# Side-chain chemistry at a minibinder interface with a Rieske protein

The target is a Rieske (2Fe-2S) protein from Alphaproteobacteria, possibly a single domain of it. The site poses a mixed chemical problem: aromatic and aliphatic side chains lie among charges of both signs and loops with exposed backbone. A binder has to cover the nonpolar patches while finding partners for the polar groups between them.

Target sequence: MARHVVAAVGEIPPGGRKLVTIRGREIGVFNLDGEFYALVNRCPHQGAALCTGVVVSRLEASLPGEYRLSQPGTMLRCPWHCWEFDIRTGQSWCDPNDIKARTYAVTVEPGEALAKGPFAAETVGVAVEHDYVVLTL

Starting design, an 89-residue minibinder: MKEKKELTWVTDEHLQKIANDPKYNDDEKVDLGQRYTKKMAIMQFLDQLSKEQINEIQALQAKVKKKKGESVLDFLLRFREAVQKVINQ

Structure prediction before any mutation:
């Protein structure tokens, strides 16, 4: 594991991102309202350049007829097949095969938990040290 | 006999609500309506859709675009029909 200074904090404004290449891996670094997160620029579905996708708000829609956009700028939509990933965790949503097993357990769960997908984007450790963004990989 | 799946979790009234939501401009309404429709379809048929159908439903947002002069509501109704076709493949 090595530490890589990839930006001054001000280079990546809130809601912004920077793509960097370290040891042949392209990594997207995102500023979410002063907190920094990093994802490998590879969609786990079929390898699209994930970090070139559109950043959107989280859609809260657990029941028919109810919707709310929340947590602006926390979701990243893959440009090829529009799978959405939480920038903070890399977690996608929806795969009925995985969720099917959980629903047979006869539980009452939030609709978002029932829609969790099988894909997770690869995350990279990121920290702010003084005024610099530092990746560890 | 093939069992027909009906997308009942996305009604005309739900799409009208999105299309008329004063919090959003037209581009935001289109995006929200597509994302809502995809999510409700996948959740309604949670254990009945193949991986291929789920991937196709997700990808419809990139494939089906609003036409010039088409209202937001008319587009969202057309998008729902596209999703309806995938769930019945």
């Amino acid at each position: 594991m090595a530490r890589h200074v990839v930006a001054a904090v001000g280079e990546i404004p809130p809601g912004g991102r920077k793509l960097v290449t370290i040891r042949g891996r392209e990594i997207g670094v995102f500023n979410l309202d002063g907190e920094f997160y990093a994802l490998v620029n590879r969609c786990p579905h079929q390898g699209a350049a994930l970090c070139t996708g559109v950043v959107v708000s989280r859609l809260e829609a657990s029941l028919p007829g109810e919707y709310r956009l929340s947590q602006p700028g926390t979701m990243l939509r893959c440009p090829w097949h529009c799978w959405e990933f939480d920038i903070r965790t890399g977690q996608s949503w929806c795969d009925p095969n995985d969720i099917k097993a959980r629903t047979y357990a006869v539980t009452v769960e939030p609709g978002e938990a029932l829609a969790k997908g099988p894909f997770a984007a690869e995350t990279v450790g990121v920290a702010v040290e003084h005024d610099y963004v530092v990746l560890t990989l | 006999m093939k069992e027909k799946k009906e997308l009942t979790w996305v009604t005309d009234e739900h799409l009208q609500k999105i299309a008329n939501d004063p919090k959003y401009n037209d581009d935001e309404k289109v995006d929200l309506g597509q994302r809502y429709t995809k999510k409700m379809a996948i959740m309604q048929f949670l254990d009945q859709l193949s991986k291929e159908q789920i991937n196709e439903i997700q990808a419809l947002q990139a494939k089906v675009k609003k036409k010039k002069g088409e209202s937001v509501l008319d587009f969202l109704l057309r998008f729902r029909e596209a999703v309806q076709k995938v769930i019945n493949q």

All structures and changes in binding described here come from computation, not from measurement. Mutations always refer to the binder, and each mutant is built from, and compared with, the best design so far.

## L32T

Binder L32, in helix 2, lies against target Y67 and L69. Replacing it with threonine is predicted to diminish binding severely, and the mutant cannot be placed on the target with confidence. Threonine is shorter, more polar and less suited to a helix, so it probably covers this hydrophobic patch poorly.

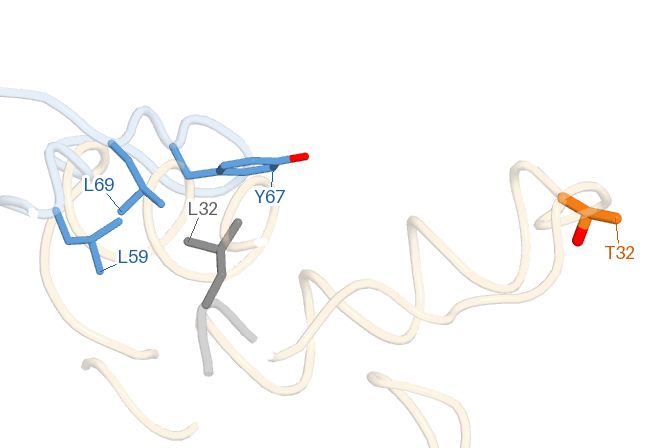
L32T, laid onto the earlier design's pose near target L59, Y67 and L69, with the old side chain gray, the new one orange and target residues blue. Dashes in these pictures mark polar contacts in a single prediction; some don't hold up in repeat predictions, and the text doesn't count them.

## D21E/L32F/R35M/K39T

Binder D21 hydrogen-bonds to target Y67, which L32 also touches. In helix 2, R35 forms a salt bridge with target E84 and a hydrogen bond to the S57 backbone, while K39 bonds to the target's L59 backbone and touches A61 and W93.

Predicted binding is far weaker, and no reliable pose emerges. Losing the salt bridge or crowding position 32 could contribute, but the mutations cannot be separated.

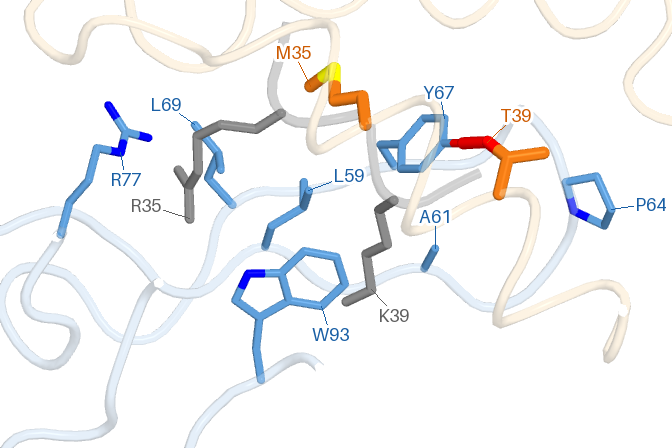
R35M and K39T, with target L59, A61, Y67, R77 and W93.

## I18M/Y24R/M43L/A59G

Binder I18, Y24 and M43 touch target Y67, L69 and S62, respectively. Binder A59, in helix 3, rests on target H81 and shares a backbone hydrogen bond with it.

The combination is expected to hurt badly and leaves the binding mode uncertain. Arginine may suit the nonpolar target L69 less well than tyrosine, and glycine may loosen helix 3, though neither is tested alone.

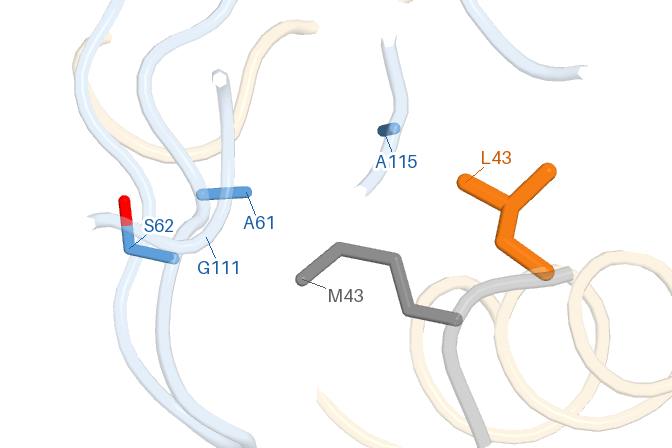
M43L, laid onto the earlier design's pose beside target A61 and S62.

## K39M/M40R

These neighbours in helix 2 both touch target A61. Binder K39 also reaches target W93 and the L59 backbone.

The pair is predicted to boost binding, and this mutant becomes the best design so far. Binder M39 gives up the hydrogen bond but fits among target L59, A61, W93 and C94. Binder R40 keeps the contact with target A61 and hydrogen-bonds to the backbone of A61 and S62. Arginine's donors plausibly suit the exposed carbonyls of this loop, although this mutant alone cannot apportion the gain.

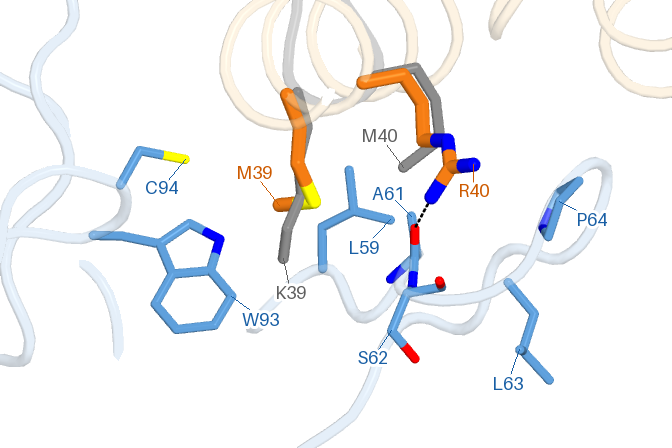
K39M and M40R among target L59, A61, S62, W93 and C94.

## K17M/D31F/M39Y/N55V

Binder K17 bonds to the target's G65 backbone, D31 pairs with target R77, and M39 sits by target L59 and W93. Binder N55, in helix 3, hydrogen-bonds to target H45 and W83.

Predicted binding falls steeply, with no dependable placement of the binder. Stripping polar side chains from widely separated parts of the interface is a possible cause, as is the bulk of tyrosine at position 39.

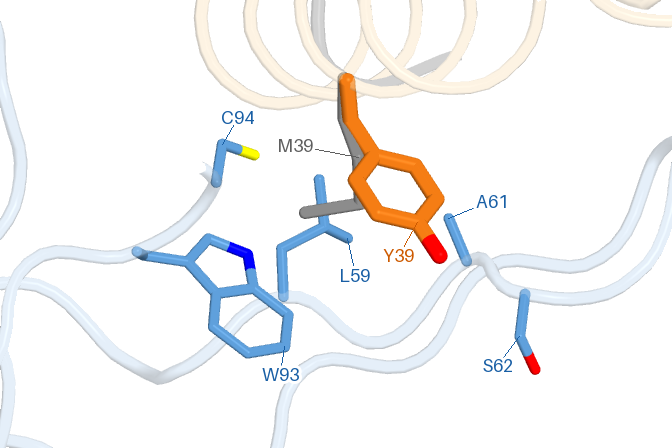
M39Y, laid onto the earlier design's pose near target L59, A61, W93 and C94.

## Q34M/L46K/N55Y/A62P

Binder Q34 and L46 have no persistent target contact at this stage. Binder N55 bonds to target H45 and W83, and A62 only grazes target W80 and C82.

Predicted binding is stronger, and all four mutations are carried forward. Binder Y55 lies against target W83 and hydrogen-bonds to D95, while P62 meets target H81 and C82. Binder M34 and K46 stay out of steady contact. Elsewhere, binder K51 gains a salt bridge with target D95, and L32 reaches target L59. Closer packing along helix 3 may explain the gain, but no mutation can be credited individually.

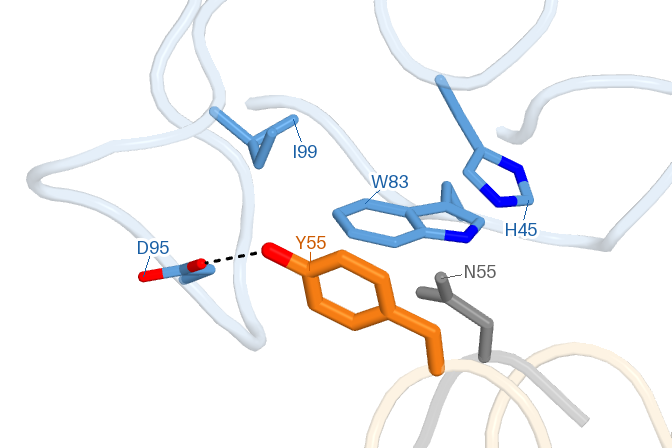
N55Y, with target H45, W83, D95 and I99.

## R35F

Binder R35 pairs with target E84, bonds to the S57 backbone and touches L59, but it also lies near the like charge of target R77.

Phenylalanine here is expected to hurt greatly. The ring touches target L59 and E84, yet both the salt bridge and the hydrogen bond disappear. Those interactions apparently outweigh any repulsion from target R77, and a nonpolar ring is a poor neighbour for a carboxylate.

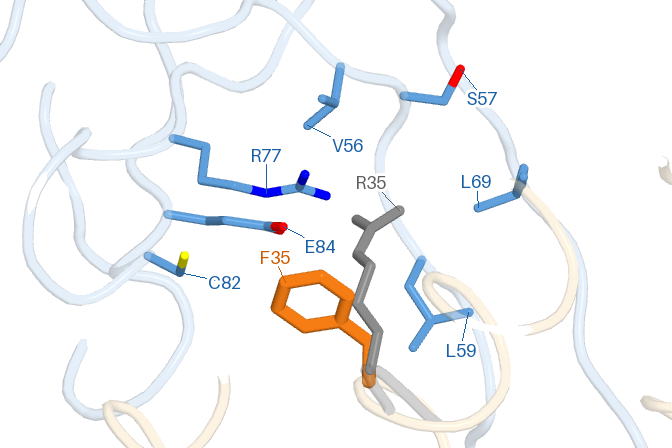
R35F near target S57, L59, R77 and E84.

## Q61F

Binder Q61, in helix 3, touches target C82. Predicted binding is weaker with phenylalanine in its place. The ring retains that contact and adds target R77, so the contacts do not readily explain the loss. One possibility is that it disturbs the pairing of target R77 with binder D31.

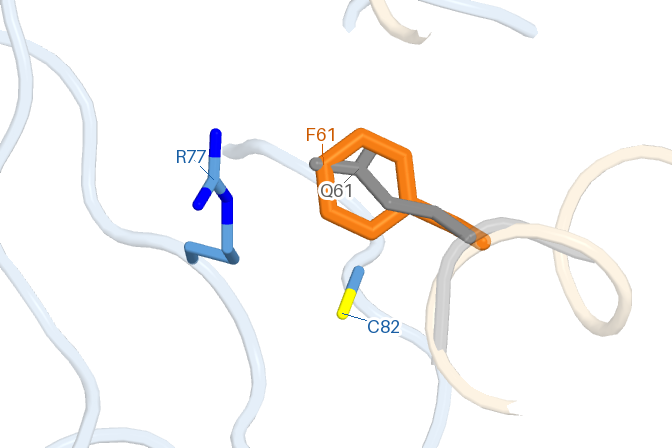
Q61F beside target R77 and C82.

## A59S

Binder A59 rests against target H81. The change to serine is predicted to boost binding and is retained. Binder S59 preserves that contact and adds a hydrogen bond to target W83, while binder Y55 now also reaches target C94 and I99. A hydroxyl probably suits this spot because it supplies a polar partner with little extra volume.

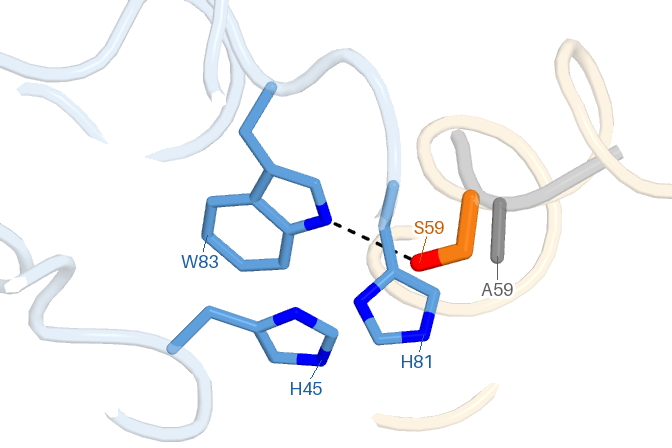
A59S, with target H45, H81 and W83.

## K63L

Binder K63, in helix 3, only brushes target H81. Leucine leaves predicted binding essentially unchanged and is not adopted. It makes no lasting target contact, which suggests that added hydrophobicity has nothing to cover here.

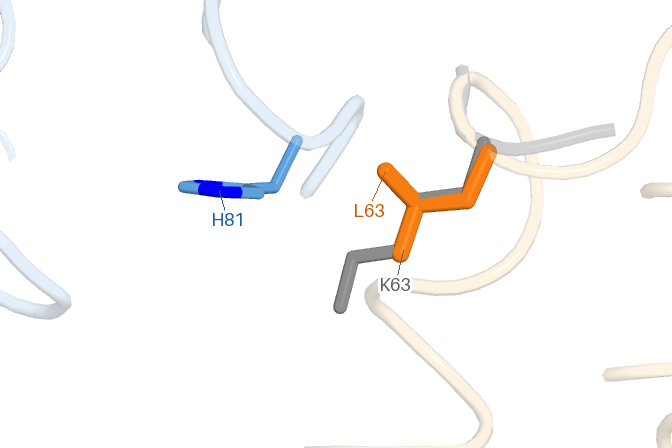
K63L near target H81.

## K17L/D31W/K51Y/S59V

Binder K17 bonds to the target's G65 backbone and S59 to target W83. Binder D31 forms a salt bridge with target R77, as K51 does with target D95 and D98.

Together these mutations are predicted to diminish binding sharply. Binder L17 bonds through backbone to target Y67, W31 touches target R77 and C82, Y51 touches target D98, and V59 stays on target H81. The salt bridges and the serine's hydrogen bond are gone, and nonpolar contact with the same charged residues seems a poor substitute. Each mutation's share is unknown.

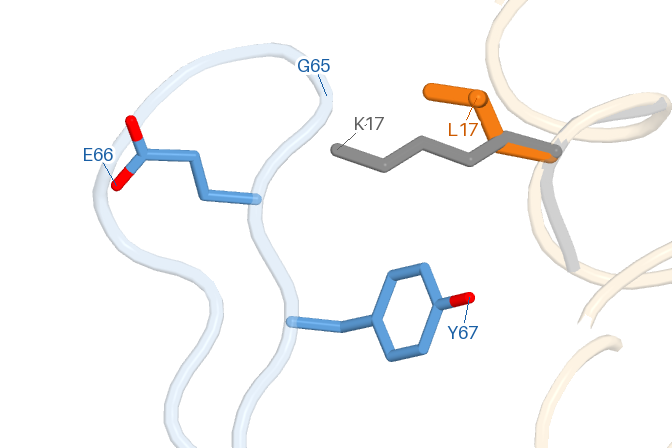
K17L, with target G65, E66 and Y67.

## R40M

Binder R40 hydrogen-bonds to the backbone of target A61 and S62. Restoring the original methionine is expected to hurt. It still touches target A61 but loses those bonds, and binder H14 also loses its bond to the target's G65 backbone. This isolated reversal supports the inference that arginine helps hold the target loop through its backbone.

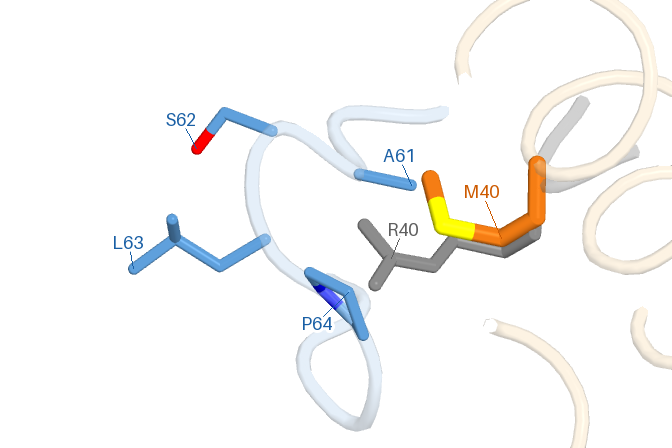
R40M beside target A61, S62, L63 and P64.

## L32M/M39F/M43F/Q58Y

In helix 2, binder L32 touches target L59 and Y67, M39 touches target L59 and W93, and M43 touches target S62. Binder Q58 bonds to the target's C82 backbone and lies against W83 and C94.

Predicted binding is much weaker. Binder M32 trades target L59 for L69, F39 and F43 both reach target C94, and Y58 bonds to the target's W93 backbone instead. Binder K51 loses its salt bridge with target D95. The added rings may crowd the region around target C94, although the contacts single out no cause.

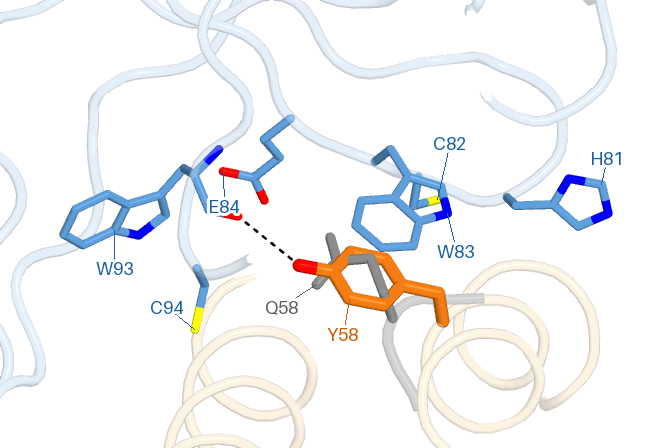
Q58Y among target C82, W83, W93 and C94.

## H14S/M39K/R40M/P62K

Binder H14, in helix 1, covers target P64 and G65 and bonds to the G65 backbone. Binder M39 touches target L59 and W93, R40 bonds to the target's A61 and S62 backbone, and P62 meets target H81 and C82.

This set is predicted to diminish binding. Binder K39 and K62 find backbone hydrogen bonds at target L59 and P79, respectively, but S14 hardly reaches the target and M40 lacks the arginine's bonds. Since R40M is unfavourable alone, it may account for much of the loss.

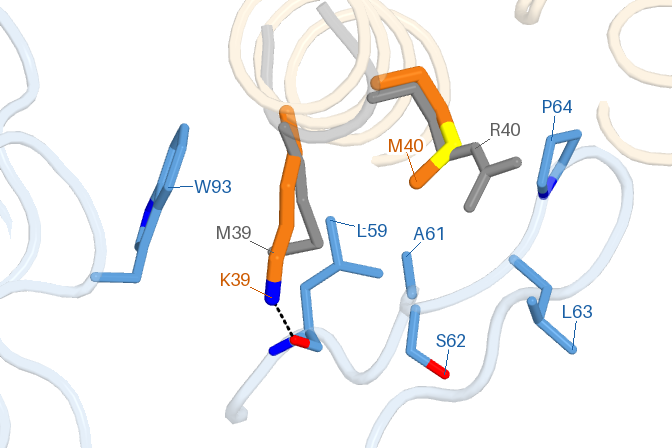
R40M and M39K, with target L59, A61, S62, L63 and W93.

## M39R

Binder M39 lies between target L59 and W93. With arginine, predicted binding stays about the same, so methionine remains. Binder R39 keeps both contacts, presumably through its aliphatic stem, and adds a salt bridge with target E84. The cost of burying another charge near binder R35 may offset that bridge.

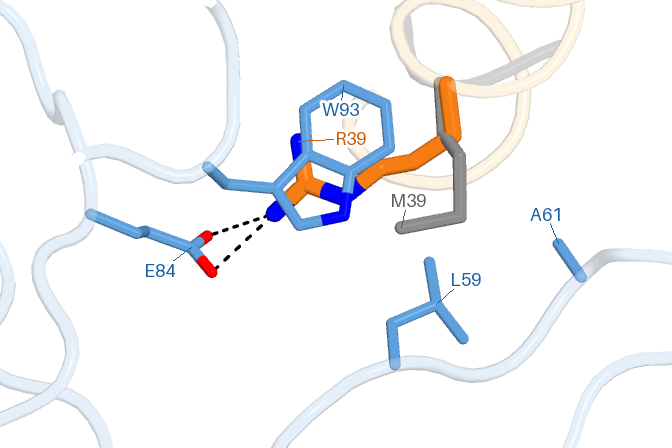
M39R near target L59, A61, E84 and W93.

## H14Y/I18V

In helix 1, binder H14 touches target P64 and G65 and bonds to the G65 backbone, while I18 touches target Y67.

The pair is expected neither to help nor to hurt appreciably and is not kept. Binder Y14 and V18 retain the nonpolar contacts, although binder positions 14 and 36 both lose their hydrogen bonds to target G65. Covering this edge of the site may matter more than those particular bonds.

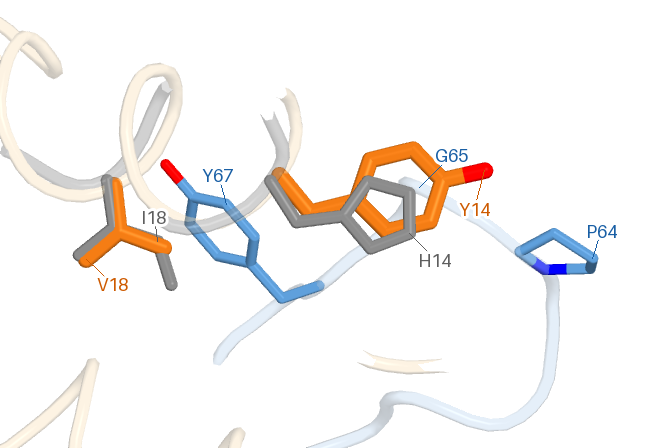
H14Y and I18V beside target P64, G65 and Y67.

## R35K/Y36F/M39Q/Q61D

Binder R35 engages target E84 and the S57 backbone, and Y36 touches target A61 and Y67 while bonding to the G65 backbone. Binder M39 contacts target L59 and W93, and Q61 contacts target C82.

Predicted binding shows little change, and these mutations are not carried forward. Binder K35 preserves the salt bridge and backbone bond, which probably explains why lysine is tolerated where phenylalanine is not. Binder F36 loses its hydrogen bond but lies against target L59 and Y67, Q39 keeps target W93, and D61 keeps target C82. Small opposing effects could be hidden in the total.

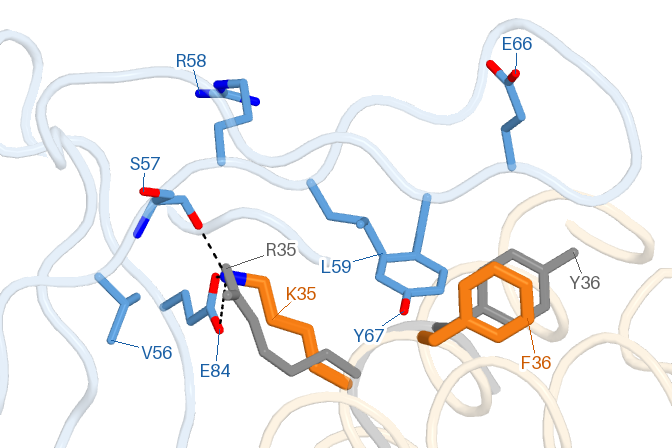
R35K and Y36F, with target S57, L59, Y67 and E84.

## The final design

The best design overall carries Q34M/K39M/M40R/L46K/N55Y/A59S/A62P. Its predicted binding is far stronger than that of the starting design, and its interface is modelled with confidence.

Final sequence: MKEKKELTWVTDEHLQKIANDPKYNDDEKVDLGMRYTKMRAIMQFKDQLSKEQIYEIQSLQPKVKKKKGESVLDFLLRFREAVQKVINQ

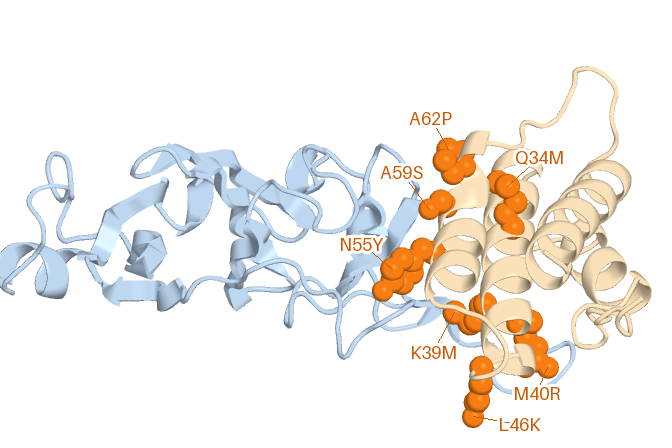
The whole final complex, with the target pale blue, the binder pale orange and side chains that differ from the start as orange spheres.

## What the predictions favor at this site

On binder helix 2, the predictions favor leucine at position 32 against target L59 and Y67, a long cation at 35 for target E84 and the S57 backbone, and arginine at 40 for the target's A61 and S62 backbone. Position 39 accepts several long, flexible side chains against target W93.

On helix 3, they favor serine at 59, bonded to target W83. Tyrosine at 55 and proline at 62 extend the packing around target W83, H81 and C82, though they are supported only as part of a group. Binder D31 and K51 complement target R77 and D95/D98, and are worth retaining on similarly indirect evidence. Binder positions 14, 18 and 63 appear more permissive.

The clearest substitutions to avoid are threonine at 32, phenylalanine at 35 or 61, and methionine at 40. More broadly, the predictions disfavor trading salt bridges for nonpolar bulk or crowding several new rings into the interface. They favor hydrophobic cover where the target is nonpolar, with polar partners kept for its charged groups.